A lysine at the end of an isoleucine-rich loop, just ahead of a strand that begins with another lysine and an arginine, is the most distinctive residue of this site. The target is an mRNA interferase from unclassified Elusimicrobiota, possibly a single domain of it, and the binder is a 118-residue nanobody. All structures and binding effects here are computed estimates that experiments would have to confirm.

Target sequence: MLNDKILRGDIWILDYGKPQDSPIIAKKRPVVVIQNNVANNCGSTVIVTSITSTSKLEQLPIGVKLEPGETGLHNVSFANLSQITTVDKKRLEKKIGSVPKSEMEGINKAIRISLGIEQHTL

Starting nanobody: QVQLVESGGGLVQAGGSLRLSCAASGSTSNIYLMGWYRQAPGKQRDFLAVIYKLIPPEYADSVKGRFTISRDNAKNTAYLQMNSLKVEDTAVYYCAATDEDDPDRDYWGQGTQVTVSS

The predicted pose of the binder on its target:
């Protein structure tokens, strides 16, 4: 289980707790892996984007709606492609699901918009 | 500011059940997680269960199968249903919460005593 491959489009639980204190509270949240799979297969870090509950993202081109089900999410949620972050692979605890393959183009478009590669469309 | 108030503690016989409540008040719209912890005399505070907005709840191995955490987001209240209680479950039970926007902002309740008699 803990040896599951980290693949682009997968949704993982990220341990975002800091080492400094309050070690007793379990701080975890879901993220989408957006790094390419060649890079996922090597190195110690992975590029992810956060998933949040706020519906404000629904109206923004850098927000992508995610439904419960294949994603493993408890509620309707939103990938926030303005919060792209590099994290240590050891902080990825377990895979809970994936973005459905048919929805990945929406993620890809939101990444290009967020990074200034493509202007907002559709 | 968020304040947490635990309730539902008390005296119960071994094998019995008890339901704890943790009501949050104040600026509660940003609470991402709520959790339950306990501290027996002379021991460190132990993690029991946590419930998140977006992912399944998590339990300590020592209570898995006996305790169930749930959450009523409309009431900003977390619950801990404790079944098959043992004398070893005697402790002060604490509720905690963490802010969604400031992951270092933690809130703690003052605790509620649970005593399990044999």
């Amino acid at each position: 289980m803990l040896n599951d491959k980290i693949l682009r489009g997968d949704i993982w639980i990220l341990d975002y707790g800091k080492p400094q204190d309050s070690p007793i509270i379990a701080k975890k949240r879901p993220v989408v892996v957006i790094q390419n799979n060649v890079a996922n297969n090597c190195g110690s870090t992975v590029i992810v984007t956060s998933i949040t509950s706020t519906s404000k993202l629904e109206q923004l081109p850098i927000g992508v709606k995610l439904e419960p089900g294949e994603t493993g999410l408890h509620n309707v949620s939103f990938a926030n492609l303005s919060q792209i972050t590099t994290v240590d692979k050891k902080r990825l605890e377990k895979k809970i699901g994936s973005v459905p393959k048919s929805e990945m183009e929406g993620i890809n478009k939101a990444i290009r918009i967020s990074l200034g590669i493509e202007q907002h469309t559709l | 500011q968020v304040q947490l108030v635990e309730s539902g503690g008390g005296l119960v016989q071994a094998g019995g059940s008890l339901r704890l409540s943790c009501a949050a008040s104040g600026s509660t719209s940003n609470i991402y997680l709520m959790g339950w912890y306990r501290q027996a005399p002379g021991k460190q505070r132990d993690f029991l269960a946590v419930i998140y907005k977006l992912i399944p709840p998590e339990y300590a191995d020592s209570v898995k199968g006996r305790f169930t955490i749930s959450r009523d987001n409309a009431k900003n209240t977390a619950y801990l249903q404790m079944n098959s209680l043992k004398v070893e479950d005697t402790a002060v039970y604490y509720c905690a919460a963490t802010d969604e926007d400031d992951p270092d902002r933690d809130y703690w309740g003052q605790g509620t005593q649970v005593t399990v008699s044999s």

Numbering is sequential along each chain and follows no antibody scheme. The loop lysine is target Lys27. At the start, the nanobody's framework covers target Ile24 and Ile25, CDR1 lies along Ile25 to Arg29, CDR2 reaches Lys28 and the surface around Pro30, and acidic CDR3 residues pair with Lys18, Lys27 and Arg29. Mutations are always in the nanobody, and each mutant is made from and compared with the current lead, initially the starting design.

The first mutant is p.Tyr52Met in CDR2, where the tyrosine lies against target Lys28 and hydrogen-bonds to the Ala26 backbone. It ranks worse. Methionine only grazes Lys28, and the binder loses its Leu33 contact with target Lys27 and its Asp104 salt bridge to Lys18. A flexible chain probably supports the lysine less well than a flat ring.

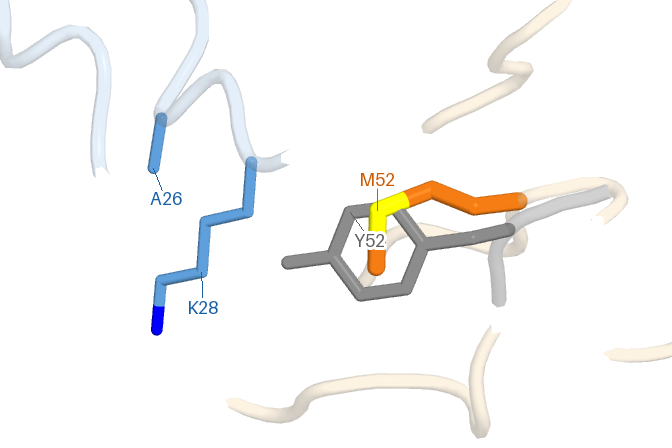
The p.Tyr52Met site with target Ala26 and Lys28, showing the old side chain in gray, the new one in orange and target residues in blue. Dashes in these pictures mark polar contacts in a single prediction; the text counts only contacts that most of the models share.

In CDR1, p.Asn30Ser, p.Tyr32Asp and p.Leu33Ile come together. Asn30 has no stable contact, Tyr32 rests on target Lys28 and Arg29 and bonds to the Lys28 backbone, and Leu33 touches Ile25 and Lys27. The modelled interface improves, making this the current lead. Ser30 stays free, Asp32 just brushes Lys28, and Ile33 keeps Lys27. Binder Val50 gains target Ala26, while Tyr52 loses its hydrogen bond there. An acid may suit this basic stretch, but no single mutation can be credited.

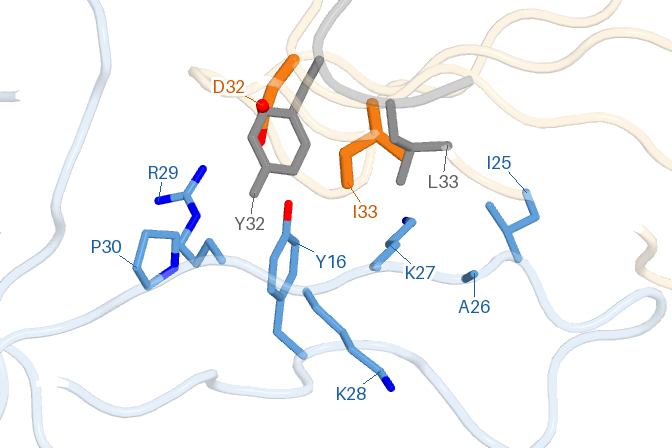
The p.Leu33Ile and p.Tyr32Asp sites with target Tyr16 and Ile25 through Pro30.

On this background, p.Tyr52Met replaces a ring that still leans on target Lys28. Predicted binding is sharply reduced. No reliable pose emerges, suggesting that the tyrosine matters even without its hydrogen bond.

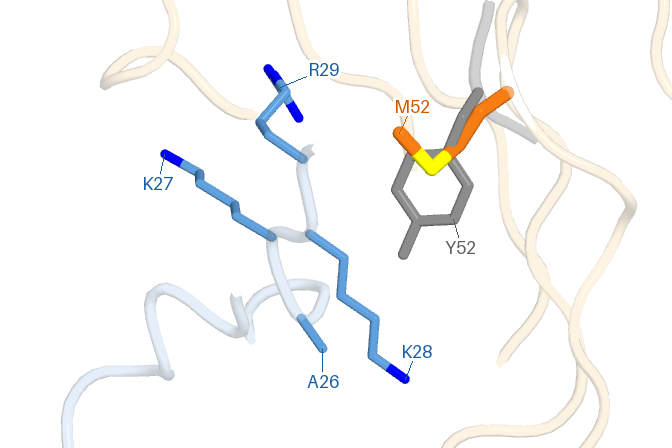
The p.Tyr52Met site with target Ala26 through Arg29.

CDR3 Asp106 touches target Ile25 and forms a salt bridge with Lys27. Its replacement, p.Asp106Pro, comes out far behind in the prediction, with no dependable placement on the target. Proline removes the charge and restricts the backbone, and either could be responsible.

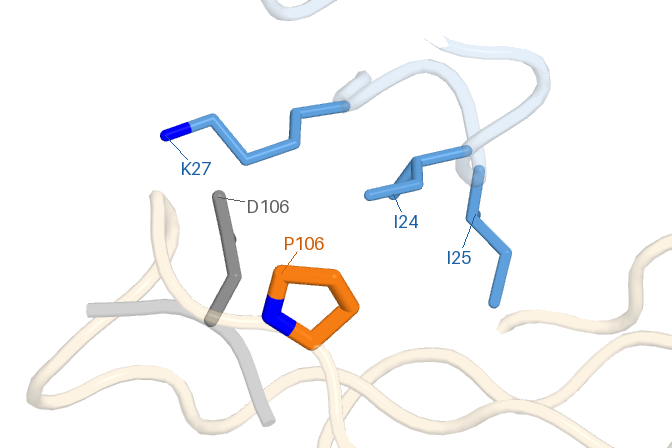
The p.Asp106Pro site with target Ile24, Ile25 and Lys27.

Next, p.Tyr52Phe, p.Thr98Ser and p.Asp104Thr alter residues that respectively touch target Lys28, touch Lys27 and pair with Lys18. The mutant ranks far worse. Phe52 retains Lys28 and Ser98 hydrogen-bonds to Arg29, but Thr104 finds no lasting partner. Binder Asp32 and Ile33 also engage Arg29, while Val50 leaves Ala26. Losing the Lys18 salt bridge is a plausible cost, though it is not isolated.

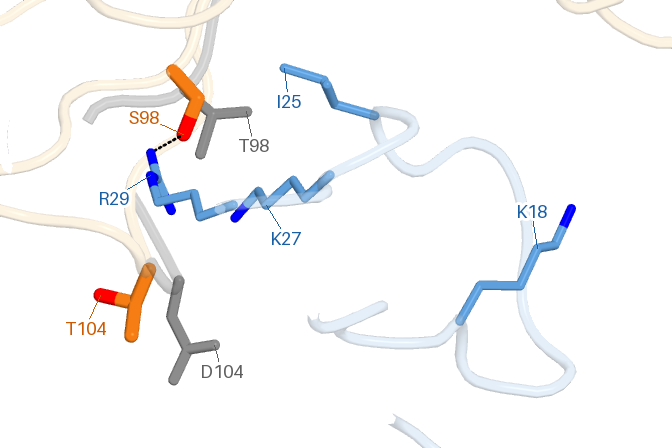
The p.Thr98Ser and p.Asp104Thr sites with target Lys18, Ile25, Lys27 and Arg29.

With p.Pro103Ser, CDR3 gives up a proline that sits against target Tyr16 and bonds through its backbone to Lys27. The modelled interface deteriorates greatly. Serine keeps the hydrogen bond but loses Tyr16. Binder Phe47 and Val50 also leave target Ala26, and Asp104 leaves Lys18, although Asp32 pairs with Arg29. Proline probably supplies both a nonpolar face for the aromatic ring and stiffness for the loop.

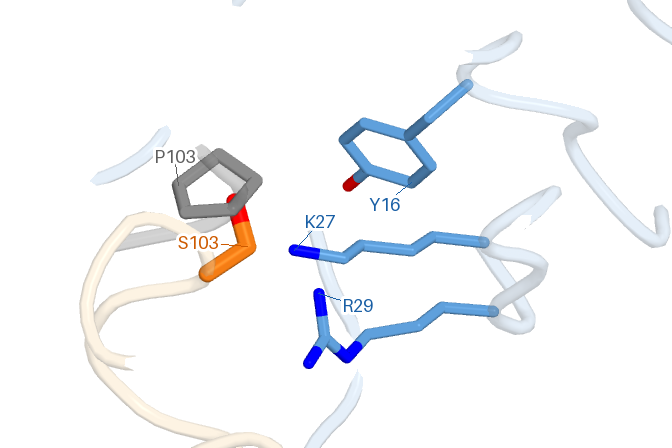
The p.Pro103Ser site with target Tyr16, Lys27 and Arg29.

Another mutant combines p.Val50Leu, p.Glu100Gln and p.Asp104Glu. Beforehand, Val50 touches target Ala26, Glu100 hydrogen-bonds to Arg29 and Thr52, and Asp104 pairs with Lys18. Predicted binding is much reduced. Leu50 shifts to Ile25, Gln100 bonds to Thr52 and the Ser53 backbone, and Glu104 has no steady partner despite keeping the charge. Binder Tyr37 and Phe47 lose Ala26 too. The longer side chains may disturb a close fit, but their effects cannot be separated.

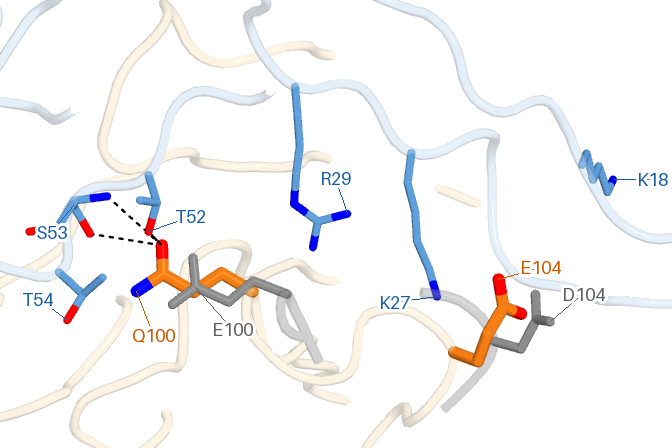
The p.Glu100Gln and p.Asp104Glu sites with target Lys18, Lys27, Arg29 and Thr52 through Thr54.

CDR2 Leu54 nestles among target Pro30, Ile51, Thr52 and Ser53. Shortened by p.Leu54Val, the design comes out behind in the prediction. Valine keeps Pro30 and Ser53 but misses Ile51 and Thr52, apparently leaving the hollow underfilled.

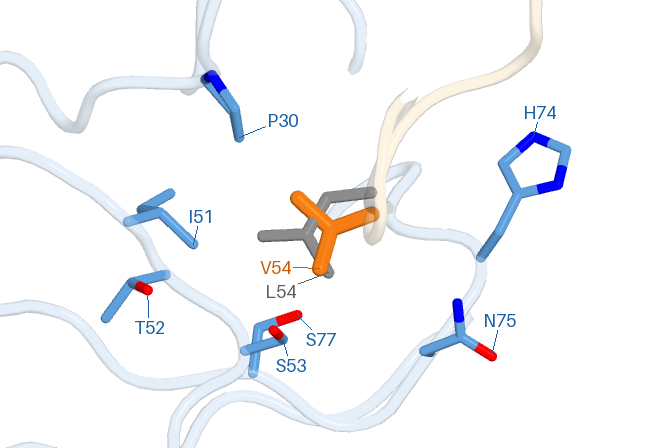
The p.Leu54Val site with target Pro30, Ile51 through Ser53, His74, Asn75 and Ser77.

The same p.Leu54Val is then joined by p.Ile33Met and p.Asp104Arg, at positions that touch target Lys27 and pair with Lys18, respectively. This mutant ranks far worse. Val54 holds Pro30 and makes a backbone hydrogen bond with His74, while Met33 only skims Ala26 and Arg104 only skims Lys27. Putting a positive charge near these lysines probably adds to the cost of the valine, though the methionine may contribute too.

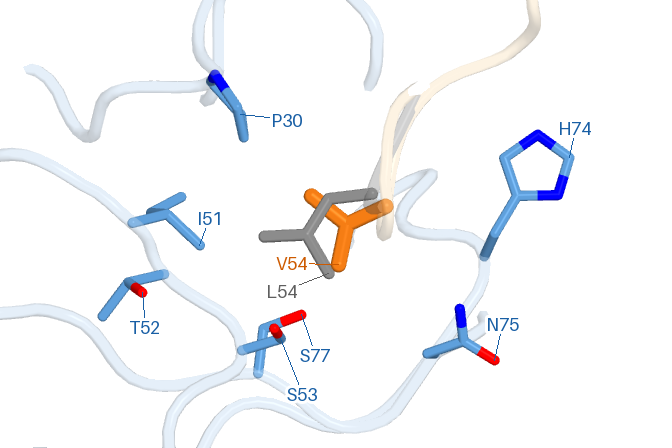
The p.Leu54Val site in the combined mutant, with target Pro30, Ile51 through Ser53, His74, Asn75 and Ser77.

The mutation p.Pro103Arg returns to the proline that contacts target Tyr16 and Lys27. The modelled interface deteriorates. Arginine preserves both the Tyr16 contact and the backbone bond, while binder Asp106 ends up near the like-charged target Asp21. Its long chain may partly stand in for proline, which would explain a smaller loss than with serine, but it cannot stiffen the loop.

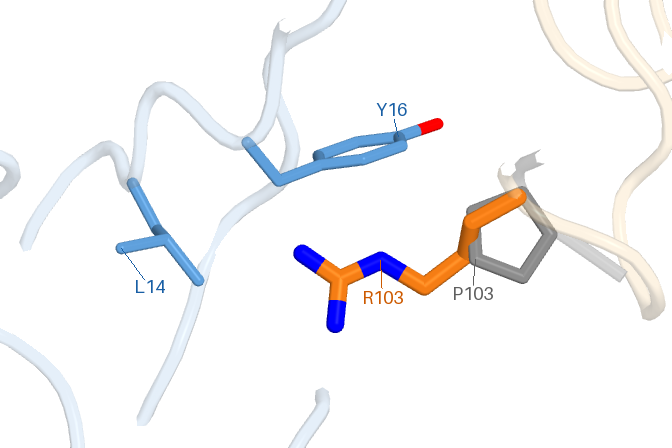
The p.Pro103Arg site with target Leu14 and Tyr16.

In CDR1, p.Ile33Tyr exchanges the isoleucine lying against target Lys27 for an aromatic residue. Predicted binding falls steeply. The tyrosine hardly meets Lys27, and binder Tyr37, Phe47 and Val50 all lose hold of target Ala26. The ring seems too bulky to let the target loop settle against the framework.

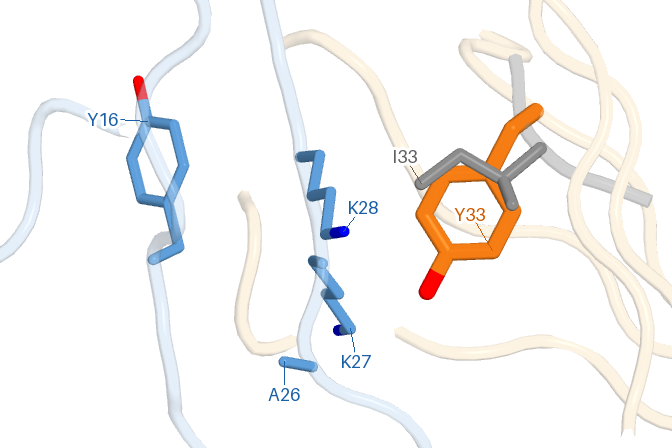
The p.Ile33Tyr site with target Tyr16 and Ala26 through Lys28.

CDR2 Ile55 contacts target Ile13, Lys28 and Pro30, and p.Ile55Val trims it by a methyl group. The mutant comes out ahead in the prediction and becomes the current lead. Valine rests on Lys28 and Arg29, and binder Tyr52 now reaches Lys27 as well. The smaller branched side chain may let CDR2 sit closer to the basic stretch.

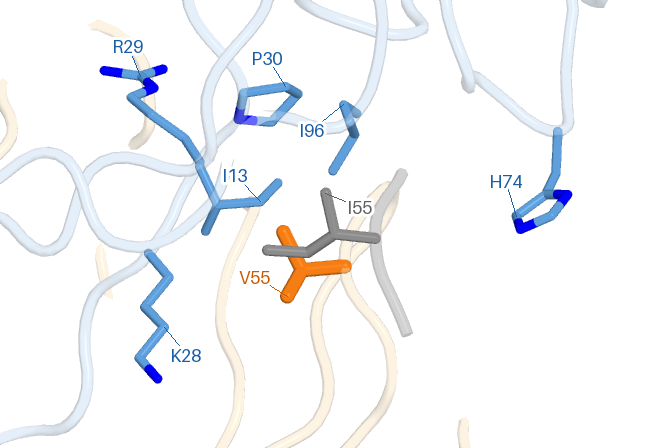
The p.Ile55Val site with target Ile13, Lys28 through Pro30, His74 and Ile96.

With Tyr52 spanning target Lys27 and Lys28, p.Tyr52Leu puts an aliphatic residue in its place. It ranks far worse, and the prediction settles on no clear pose. As with methionine, hydrophobicity alone appears insufficient, perhaps because an aromatic face suits both the carbon chains and the charges of lysines.

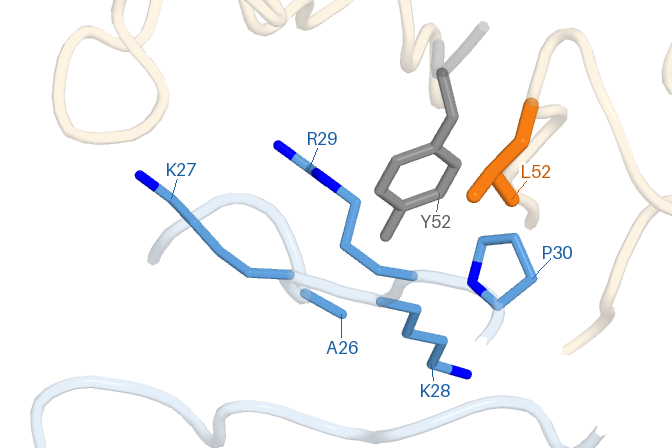
The p.Tyr52Leu site with target Ala26 through Pro30.

At the base of CDR3, p.Ala96Tyr enlarges a residue with no persistent target contact in the current lead. Predicted binding is greatly reduced, and the complex cannot be modelled with confidence. This alanine touches target Ile25 in the starting design, so a ring here may crowd that loop or the nanobody's own side chains.

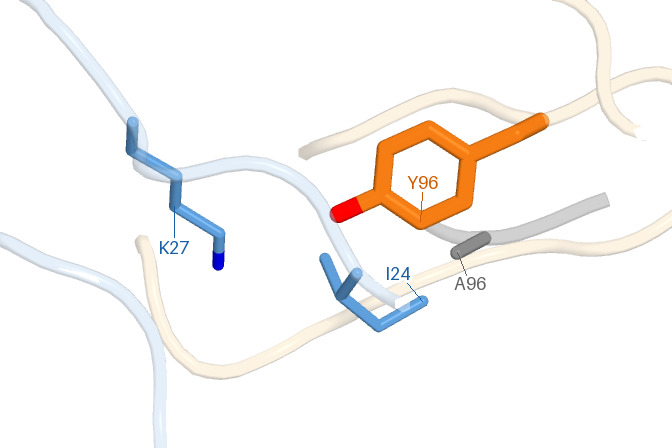
The p.Ala96Tyr site with target Ile24 and Lys27.

The mutations p.Ile33Asp, p.Val55Glu and p.Glu100Leu span all three CDRs. Ile33 touches target Lys27, Val55 touches Lys28 and Arg29, and Glu100 hydrogen-bonds to Arg29, Thr52 and Gln83. The mutant comes out far behind in the prediction, without a trustworthy pose. Charges replace nonpolar packing at 33 and 55 while position 100 loses its polar side chain, and any of these could be the cause.

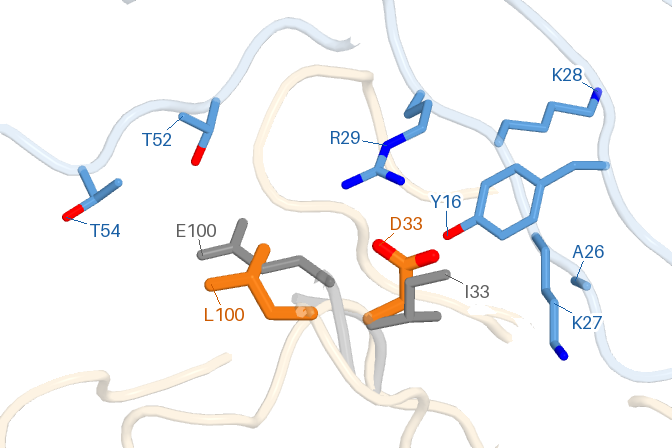
The p.Glu100Leu and p.Ile33Asp sites, with the mutant laid onto the earlier design's pose, beside target Tyr16, Ala26 through Arg29, Thr52 and Thr54.

Another combination, p.Ile33Asp with p.Pro103Tyr and p.Asp104Gln, changes residues that contact target Lys27, Tyr16 and Lys18. The modelled interface deteriorates severely, leaving the binder's position uncertain. Nonpolar packing, loop stiffness and an ion pair are all put at risk together, so the blame cannot be apportioned.

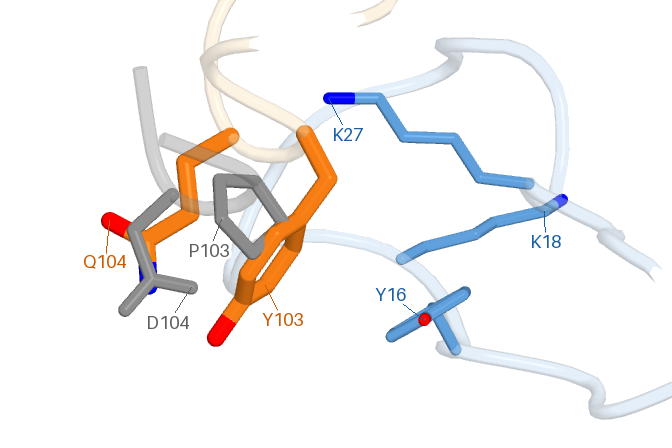
The p.Pro103Tyr and p.Asp104Gln sites with target Tyr16, Lys18 and Lys27.

CDR1 Ser29 makes only glancing contact with target Lys56, and p.Ser29Thr adds a methyl group to it. Predicted binding is improved, and this mutant becomes the current lead. Thr29 itself has no steady contact. In CDR3, Glu100 trades its hydrogen bond to target Thr52 for packing against Thr54, and Asp101 gains a backbone bond to Gln83. The effect looks indirect, and the contacts do not reveal how it arises.

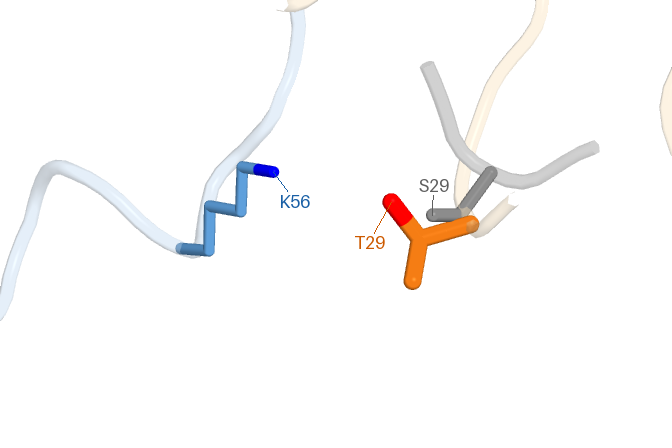
The p.Ser29Thr site with target Lys56.

Applied to this lead, p.Tyr52Met removes the ring lying across target Lys27 and Lys28. The mutant ranks far worse and yields no credible pose. The apparent need for the ring persists across backgrounds.

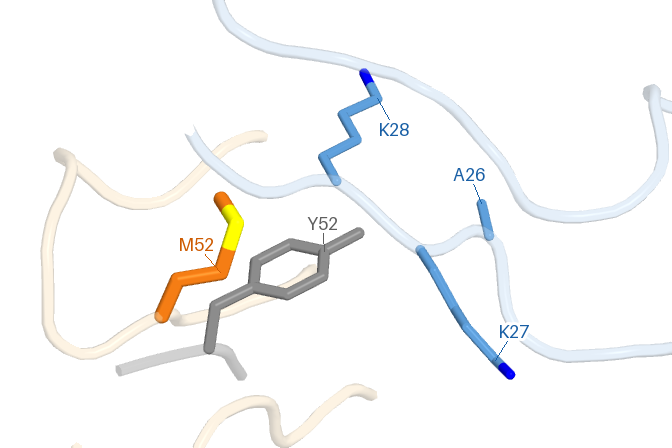
The p.Tyr52Met site with target Ala26 through Lys28.

With p.Leu54Trp, a large aromatic replaces the leucine seated among target Pro30, Ile51, Thr52 and Ser53. Predicted binding is strongly reduced. Tryptophan keeps Pro30 but otherwise lies on Ile13, Leu73 and His74. The binder gains some contacts elsewhere, yet Arg45, Phe47 and Val55 lose target Pro23, Ala26 and Arg29, respectively. The hollow seems too small for tryptophan, just as it seems too roomy for valine.

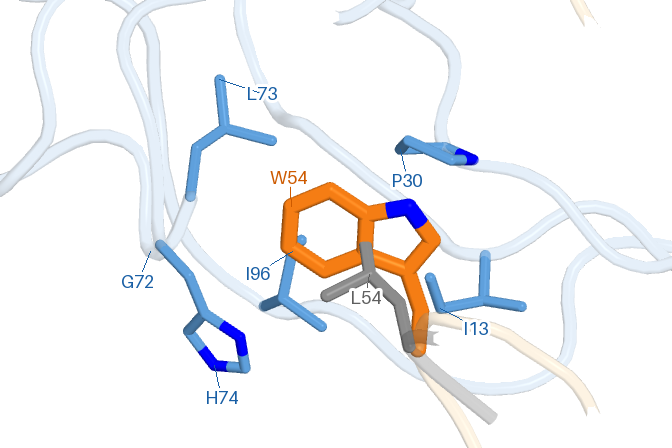
The p.Leu54Trp site, with the old binder laid onto the new pose, beside target Ile13, Pro30, Gly72 through His74 and Ile96.

The best design overall carries p.Ser29Thr, p.Asn30Ser, p.Tyr32Asp, p.Leu33Ile and p.Ile55Val. It ranks far better than the starting nanobody, and its interface is predicted with confidence.

Final nanobody: QVQLVESGGGLVQAGGSLRLSCAASGSTTSIDIMGWYRQAPGKQRDFLAVIYKLVPPEYADSVKGRFTISRDNAKNTAYLQMNSLKVEDTAVYYCAATDEDDPDRDYWGQGTQVTVSS

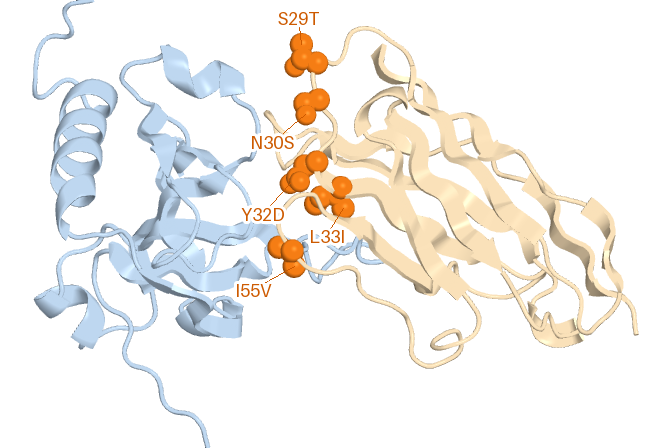
The final complex, with the target in pale blue, the binder in pale orange and side chains that differ from the start as orange spheres.

The predictions favor a binder that closely fits the target's Pro23 to Pro30 segment. Binder Tyr37, Arg45, Phe47, Val50 and Trp108 cradle the nonpolar part, at target Pro23, Ile25 and Ala26. Target Lys27 and Lys28 favor packing along their chains, from a tyrosine at binder position 52, a compact aliphatic at 33 and valine at 55. Leucine at 54 best fits the hollow beside target Pro30, and proline at 103 best suits target Tyr16.

Around this core, the favored model pairs acids with the target's positive charges: binder Asp32 with Arg29, Glu58 with Lys28, Asp101 with Lys56, Asp104 with Lys18 and Asp106 with Lys27. These pairs are less well tested individually than the packing. The predictions argue against methionine or leucine at 52, large aromatics at 33, 54 or 96, shortening Leu54, replacing Pro103 and putting proline at 106. Combinations that place an acid at 33 or alter Asp104 also fare poorly, while the most clearly attributable predicted gains come from changes of a single methyl group.